# Designing a minibinder against a DUF6875 protein

The site on this target, a DUF6875 domain-containing protein from Actinomycetes, posed a problem of mixed chemistry. Prolines and aromatic rings, which favor burial, lay among arginines, which need water or a polar partner.

Target sequence: MLSHPAGDVSLFEPGHPDLPPAAEVVLAWARSYLCRPHPDLGRGGDVCPYTALSLERGGLFLAVHPGRPDLRAVMTAYRDWFPELPPRAWPAARYRTVLVVLPDVPPGEIDRAQRELKPGFVERGLMIGEFHPGPPSAQGLWNADFRPMRSPLPLLAVRHMVAADAPFLRSDPEQLAAYRRRFGDRGAHR

Starting binder: NDDDDDDDELDKEYDKEFKEFKKRYLKRKGLDGKMTLDEFFEYLLTSDDAYEEYLKYFGAAFFSYR

Here is the predicted structure of the unmutated complex.
């Protein structure tokens, strides 16, 4: 278990003996869903191409915050801590992932928090993702057979921005500018 | 060194899949061969249809669309 020296936030490694039950549920879901192919993807490979490597290289961490915490305060603490987390050396650091499990937060509040916090994450080269068991927040992400942002428990995920992220930043000029500072105007990877 | 090759594997796989997505998308629209990679990347930022097909092709785990 990692504890932030300045804050009231902590992170668990997947193999920790005291891993909270809610984190065990999310971890099992990540292994069985994110780390596997899905027939509704247009491409081959895993639903998330980064999660299996994150697990293999000791870069995936979980937190559980029960009740209705101040999501801005909690997620800002994880955002600011994220660059300090192991592994710090490239390339393993590329796949670093934090899953903040929020079992008692309603889906609408998860979606709102993600939307409101995204600019501050993107400015720092990070992405924040919303997952929950409820209906999707946006038309076009939903069909009867494939719900890529569906999880067994509400959570907010943190990872590094990658080259594939450009289309998700297209509606906000400042977010697209942050992307372009890191990947260039053409969106070429690295 | 062998470690440097490992660094690029996911980036190379994404580039391969992006080219395949572009090819399939433009062919379905009757526009095969009509855009460079850079032109298609910019088109993807402005076309709602191309954006929705991108989401279905790649799977948008960890992202917000708004």
């Amino acid at each position: 278990m990692l504890s932030h020296p300045a804050g009231d936030v902590s992170l668990f490694e997947p193999g920790h003996p005291d891993l909270p039950p809610a984190a065990e549920v999310v971890l099992a879901w990540a292994r069985s869903y994110l780390c596997r192919p899905h027939p509704d993807l247009g491409r081959g490979g895993d639903v998330c191409p980064y999660t299996a490597l994150s697990l293999e290289r000791g870069g995936l961490f979980l937190a559980v915050h029960p009740g209705r915490p101040d999501l801005r305060a909690v997620m800002t603490a994880y955002r600011d801590w994220f660059p300090e987390l192991p592994p710090r050396a490239w390339p393993a650091a590329r796949y670093r992932t934090v899953l903040v499990v929020l079992p008692d937060v309603p889906p609408g509040e998860i979606d709102r928090a993600q939307r409101e916090l995204k600019p501050g994450f993107v400015e720092r080269g990070l992405m924040i993702g919303e997952f929950h068991p409820g209906p999707p927040s946006a038309q076009g992400l939903w069909n009867a057979d494939f719900r890529p942002m569906r999880s067994p428990l509400p959570l907010l995920a943190v990872r590094h921005m990658v080259a594939a992220d450009a289309p998700f930043l297209r509606s906000d000029p400042e977010q697209l500018a942050a992307y372009r500072r890191r990947f260039g105007d053409r969106g070429a990877h690295r | 060194n062998d470690d440097d090759d490992d660094d690029d594997e996911l980036d190379k796989e994404y580039d391969k899949e992006f080219k395949e997505f572009k090819k399939r998308y433009l062919k379905r629209k009757g526009l095969d061969g009509k855009m460079t990679l850079d032109e298609f990347f910019e088109y993807l930022l402005t076309s709602d249809d191309a954006y929705e097909e991108y989401l279905k092709y790649f799977g948008a785990a960890f992202f917000s669309y708004r």

All complexes were modeled, and all binding outcomes were predicted from them rather than measured. Each step mutated the template, meaning the best binder so far. Mutated residues always belong to the binder.

## The tail and helix 2

Step 1 changed Gly59 to Ser, Ala60 to Pro and Phe62 to Leu in the binder's tail. Only Phe62 had made firm contact, with target Arg159. Applied to the template, the mutations were predicted to be roughly binding-neutral, and they were not kept. Ser59 settled against target Leu41 while Leu62 left Arg159, so a gain may have offset a loss.

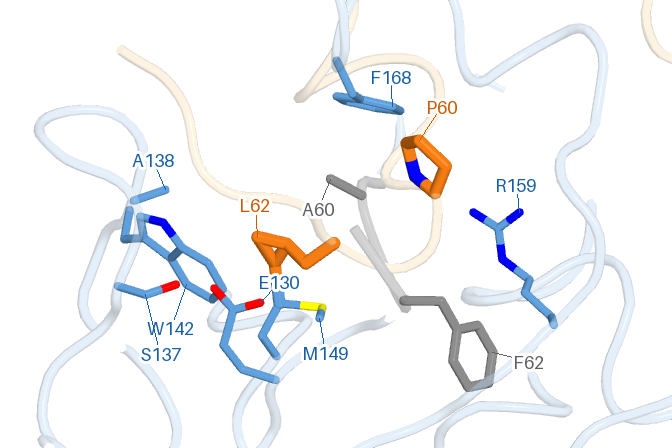
Phe62 to Leu and Ala60 to Pro near target Met149, Arg159 and Phe168, with old side chains gray, new ones orange and target residues blue. Dashes in these pictures mark polar contacts in a single prediction; the discussion ignores those that don't recur across predictions.

Step 2 changed Lys12 to Leu, Tyr14 to His and Asp15 to Gln in helix 2. Lys12 had no steady partner, Tyr14 had covered target Ala163 and Ala164, and Asp15 had met target His189. The modeled binder became less sticky. His14 retained only Ala164 and Gln15 merely grazed the target's end, suggesting that less surface was buried.

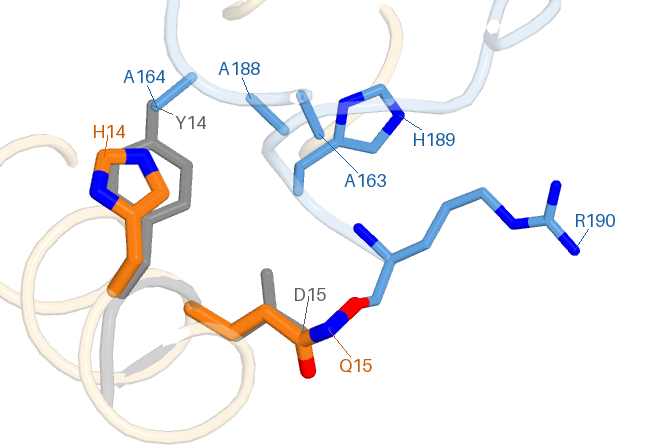
Tyr14 to His and Asp15 to Gln beside target Ala163, Ala164 and His189.

## Helices 3 and 4 and their surroundings

Step 3 changed Glu42 to Tyr, Leu55 to Phe and Ala60 to Glu. Glu42 had formed a salt bridge with target Arg180, Leu55 had rested on target Phe168, and Ala60 had brushed target Pro148 and Met149. Prediction placed the variant far below the template. No reliable complex emerged, leaving the removed salt bridge, crowding and a misplaced charge as possible causes.

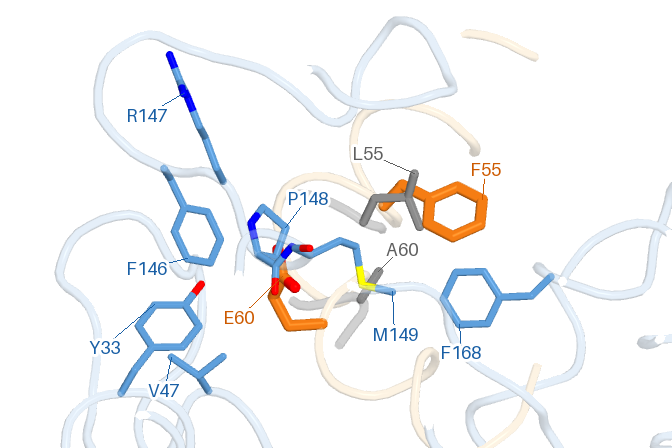
Ala60 to Glu and Leu55 to Phe, overlaid on the template's pose, near target Pro148, Met149 and Phe168.

Step 4 changed Lys12 to Tyr, Phe58 to Glu and Ala60 to Asp. Of these, only Phe58 had been firmly engaged, lying against target Arg43 and hydrogen-bonding to it through the backbone. The set was predicted to disfavor binding strongly, and the binder could not be placed with confidence. Two added carboxylates may have been costly to strip of water.

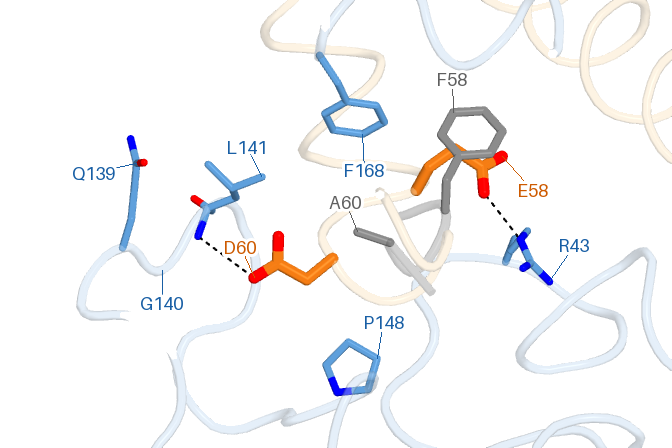
Ala60 to Asp and Phe58 to Glu near target Arg43, Leu141 and Pro148.

Step 5 changed Leu45 to Gly and Asp48 to Asn. Leu45 had nestled among target Ala166, Arg170 and Leu176, and Asp48 had paired with that arginine. The mutations rendered the modeled binder less sticky. It shifted, with Gly45 skimming target Pro167 and Asn48 meeting target Ala138, and binder Glu42 lost its salt bridge. Removing both nonpolar bulk and a charge probably loosened this patch.

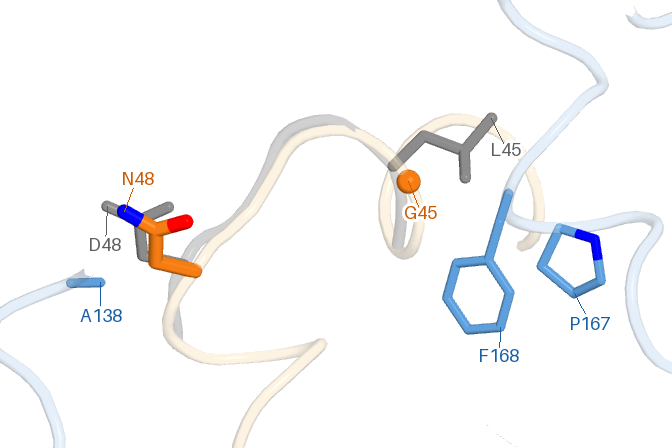
Leu45 to Gly and Asp48 to Asn near target Ala138 and Pro167, with the old binder overlaid on the new pose.

Step 6 changed Tyr51 to Phe and Ser64 to Ala. Tyr51 had lain across target Pro167, Phe168 and Arg170, while Ser64 had made only glancing contacts. Prediction placed the pair above the template, and both were carried forward. Phe51 kept the same partners, so the hydroxyl appeared dispensable, and the Ala64 backbone hydrogen-bonded to target Lys118. Either mutation could have supplied the gain.

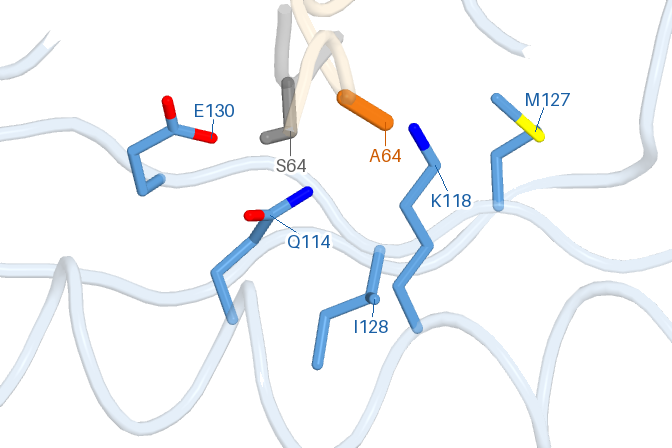
Ser64 to Ala among target Gln114, Lys118 and Met127.

## The tail and the helical faces

Step 7 changed Glu13 to Ile, Gly59 to Ala and Phe63 to Leu. Glu13 had lacked a steady partner, Gly59 had brushed target loops, and Phe63 had leaned on target Phe168. The set favored predicted binding and became the template. In a shifted pose, Ile13 met target Pro49, Ala59 met target Pro148, and Leu63 lodged against target Cys48, Tyr50 and Phe131. This nonpolar packing plausibly outweighed the loss of backbone hydrogen bonds to target Gly42.

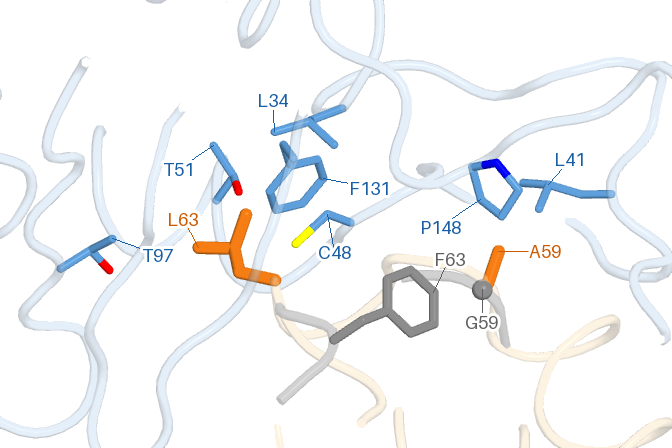
Phe63 to Leu and Gly59 to Ala near target Cys48, Phe131 and Pro148, with the old binder overlaid on the new pose.

Step 8 changed Tyr14 to Pro and Ala59 to Phe. Tyr14 had still covered target Ala163 and Ala164, and Ala59 had touched target Pro148. The modeled binder became far less sticky, with no dependable placement. Proline lacks an amide hydrogen and may have disrupted helix 2, while phenylalanine may have overfilled the space at 59.

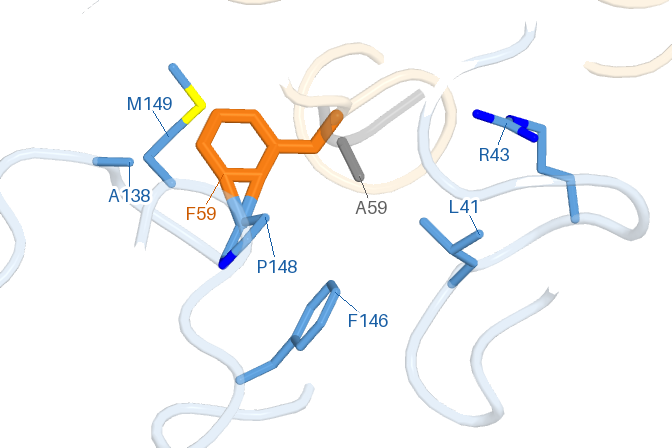
Ala59 to Phe near target Leu41, Arg43 and Pro148.

Step 9 changed Leu10 to Thr, Tyr57 to Leu and Ala59 to Val. On the target, Leu10 had contacted Tyr50, Leu53 and Tyr95, Tyr57 had lain along Gly42 and Arg43, and Ala59 had met Pro148. The prediction fell far below the template and gave no trustworthy complex. Threonine probably suited the nonpolar patch poorly, although the lost ring or the branched valine could also have been responsible.

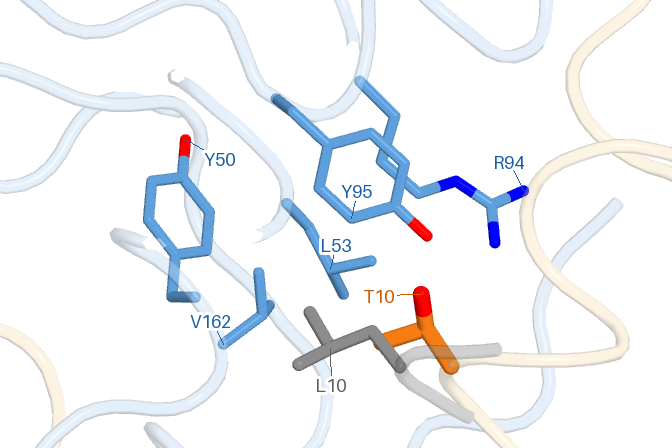
Leu10 to Thr, overlaid on the template's pose, beside target Tyr50, Leu53 and Tyr95.

Step 10 changed Asp6 to Glu, Tyr54 to Val and Phe58 to Leu. Asp6 had no steady contact, and the Phe58 backbone had bonded to target Arg43. Tyr54 had covered target Pro167 and Phe168 while hydrogen-bonding to the backbone of target Ala164. The mutations strongly disfavored predicted binding and left the pose uncertain. Valine offers neither tyrosine's reach nor its hydroxyl, a likely but unisolated cause.

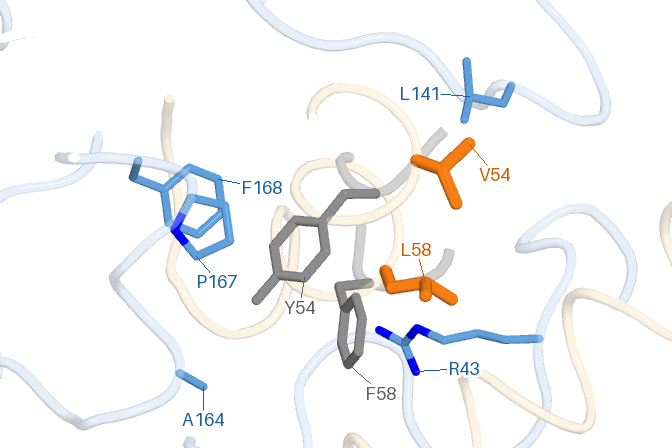
Tyr54 to Val and Phe58 to Leu near target Arg43, Ala164, Pro167 and Phe168.

Step 11 changed Glu9 to Asp, Ile13 to Thr and Phe18 to Leu, all in helix 2. Glu9 had touched target Leu53 and paired with target Arg57, Ile13 had rested on target Pro49, and Phe18 had no steady target partner. The modeled binder became far less sticky. Its pose shifted, and none of the new residues held a steady contact. Aspartate may have been too short and threonine too polar.

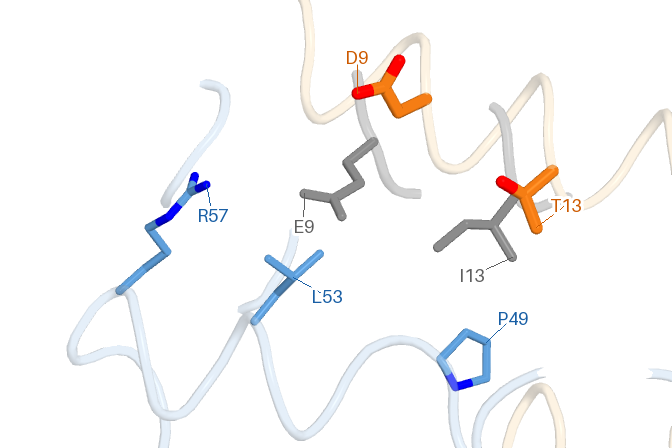
Glu9 to Asp and Ile13 to Thr near target Pro49, Leu53 and Arg57.

Step 12 changed Asp48 to Ser, Lys56 to Tyr and Arg66 to Tyr. On the target, Asp48 had paired with Arg170, Lys56 had lain along Gly140 to Trp142, and Arg66 had engaged Lys118, Glu130 and Ser137. Prediction placed the variant below the template. Tyr56 kept the same neighbors, but Ser48 and Tyr66 made only faint contact, pointing to the lost salt bridge and hydrogen bonds.

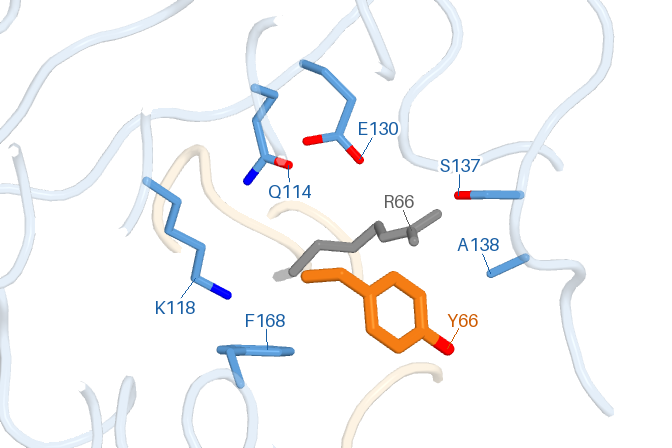
Arg66 to Tyr near target Lys118, Glu130 and Ser137.

## Around the target's Arg43 loop

Step 13 changed Tyr14 to Trp, Leu55 to Lys and Ala61 to Met. Tyr14 had covered target Ala163 and Ala164, Leu55 had touched target Phe168, and Ala61 had shared a backbone hydrogen bond with target Val47. The set favored predicted binding and became the template. Trp14 and Lys55 kept their predecessors' partners, Met61 reached target Arg43 and Pro49, and the backbone of binder Ala59 bonded to Arg43. The broader ring and long, flexible methionine may both have buried more surface.

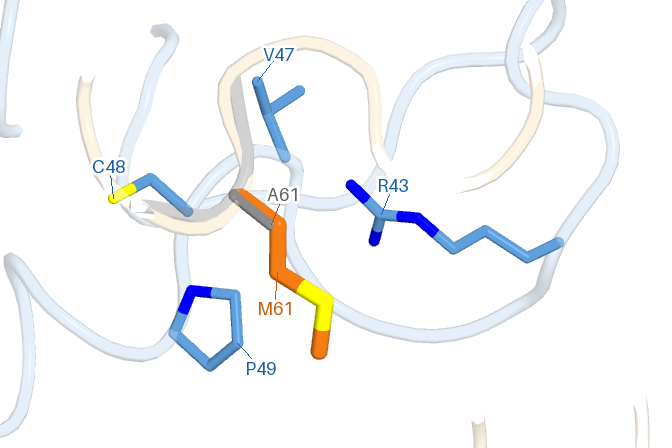
Ala61 to Met beside target Arg43, Val47 and Pro49.

Step 14 changed Phe41 to Arg, Phe58 to Gln and Leu63 to Ile. On the target, Phe41 had covered Ala166, Phe58 had grazed Arg43, and Leu63 had fitted among Cys48, Tyr50, Phe131 and Ala157. The modeled binder became far less sticky. Arg41 turned to target Ala188 and Arg190, Gln58 skimmed target Phe168, and Ile63 lost Tyr50 and Ala157. Poorer nonpolar packing at 41 and 63 probably contributed.

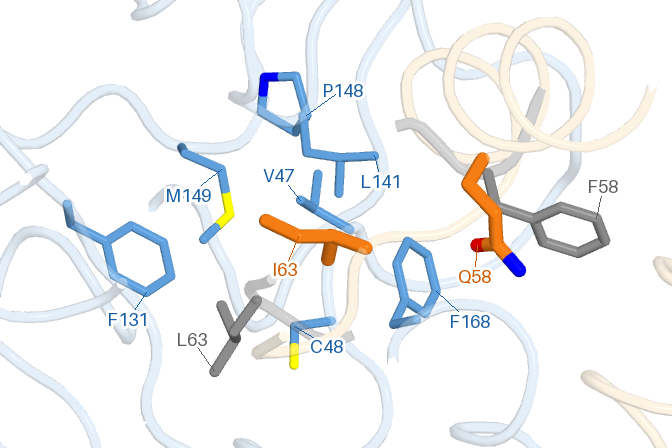
Leu63 to Ile and Phe58 to Gln near target Cys48, Phe131 and Phe168, with the old binder overlaid on the new pose.

Step 15 changed Ser47 to Lys, Phe51 to Ser and Met61 to Val. Ser47 had brushed target Arg170, Phe51 had spanned target Pro167, Phe168 and Arg170, and Met61 had bridged target Arg43 and Pro49. Prediction placed the variant below the template. Lys47 stayed peripheral, Ser51 retained only Arg170 and Val61 only Pro49, suggesting that the shorter side chains could not span their patches.

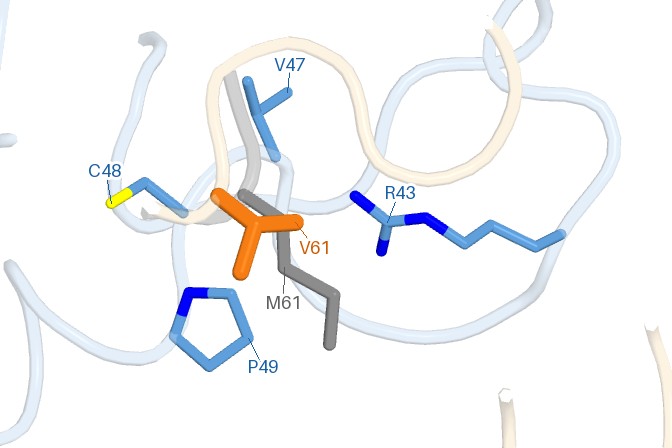
Met61 to Val beside target Arg43 and Pro49.

Step 16 changed Glu9 to Ile, Phe18 to Ser and Tyr57 to Asp. Glu9 had paired with target Arg57, Phe18 had no steady target contact, and Tyr57 had lain against target Arg43. The set was predicted to disfavor binding strongly, and no reliable complex emerged. Losing the salt bridge or the ring beside Arg43 could explain this, as could a role for Phe18 in the binder's own fold.

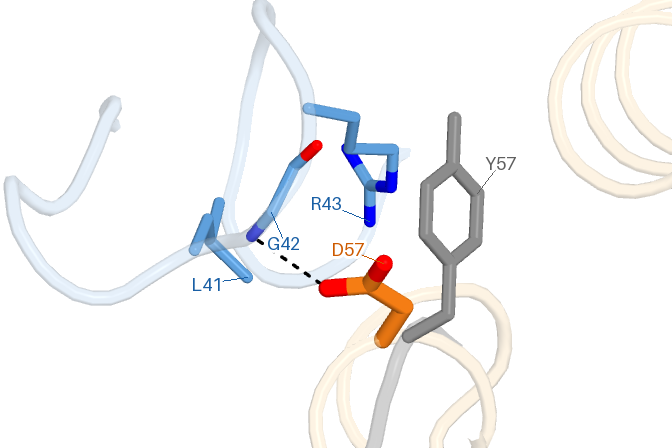
Tyr57 to Asp near target Leu41, Gly42 and Arg43.

## The whole interface

The best design combined the mutations of steps 6, 7 and 13. It was predicted to bind far better than the starting binder, with a confidently modeled interface.

Final sequence: NDDDDDDDELDKIWDKEFKEFKKRYLKRKGLDGKMTLDEFFEYLLTSDDAFEEYKKYFAAMFLAYR

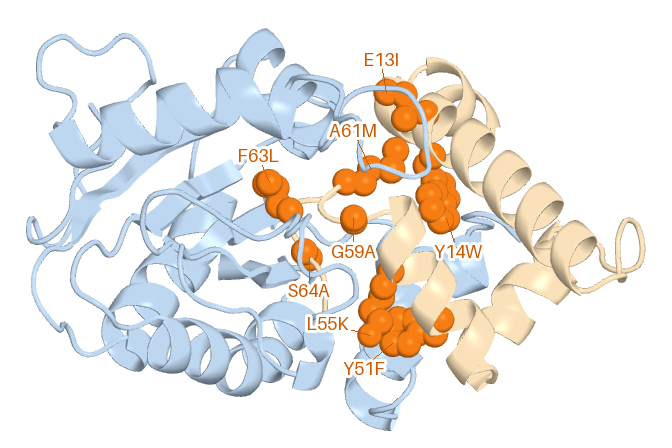
The final complex, with the target pale blue, the binder pale orange and side chains that differ from the start as orange spheres.

Because mutations came in groups, preferences at single positions remained inferences. Against the target's stretch from Ala163 to Arg170, the predictions favored large, mostly nonpolar binder residues: Trp14, Phe41, Leu45, Phe51 and Tyr54. Around target Arg43, Pro49 and Tyr50, they favored aliphatic Leu10, Ile13 and Leu63, long Met61 and aromatic Tyr57. They also favored complementary charges, with binder Glu9, Glu42 and Asp48 facing target Arg57, Arg180 and Arg170, respectively, and binder Arg66 facing target Asp111 and Glu130.

The predictions argued against shrinking the helical contact residues or removing those charges. They also disfavored binders carrying proline at 14, valine or phenylalanine at 59, an acid at 60, isoleucine at 63, or a nonaromatic residue at 18, 57 or 58.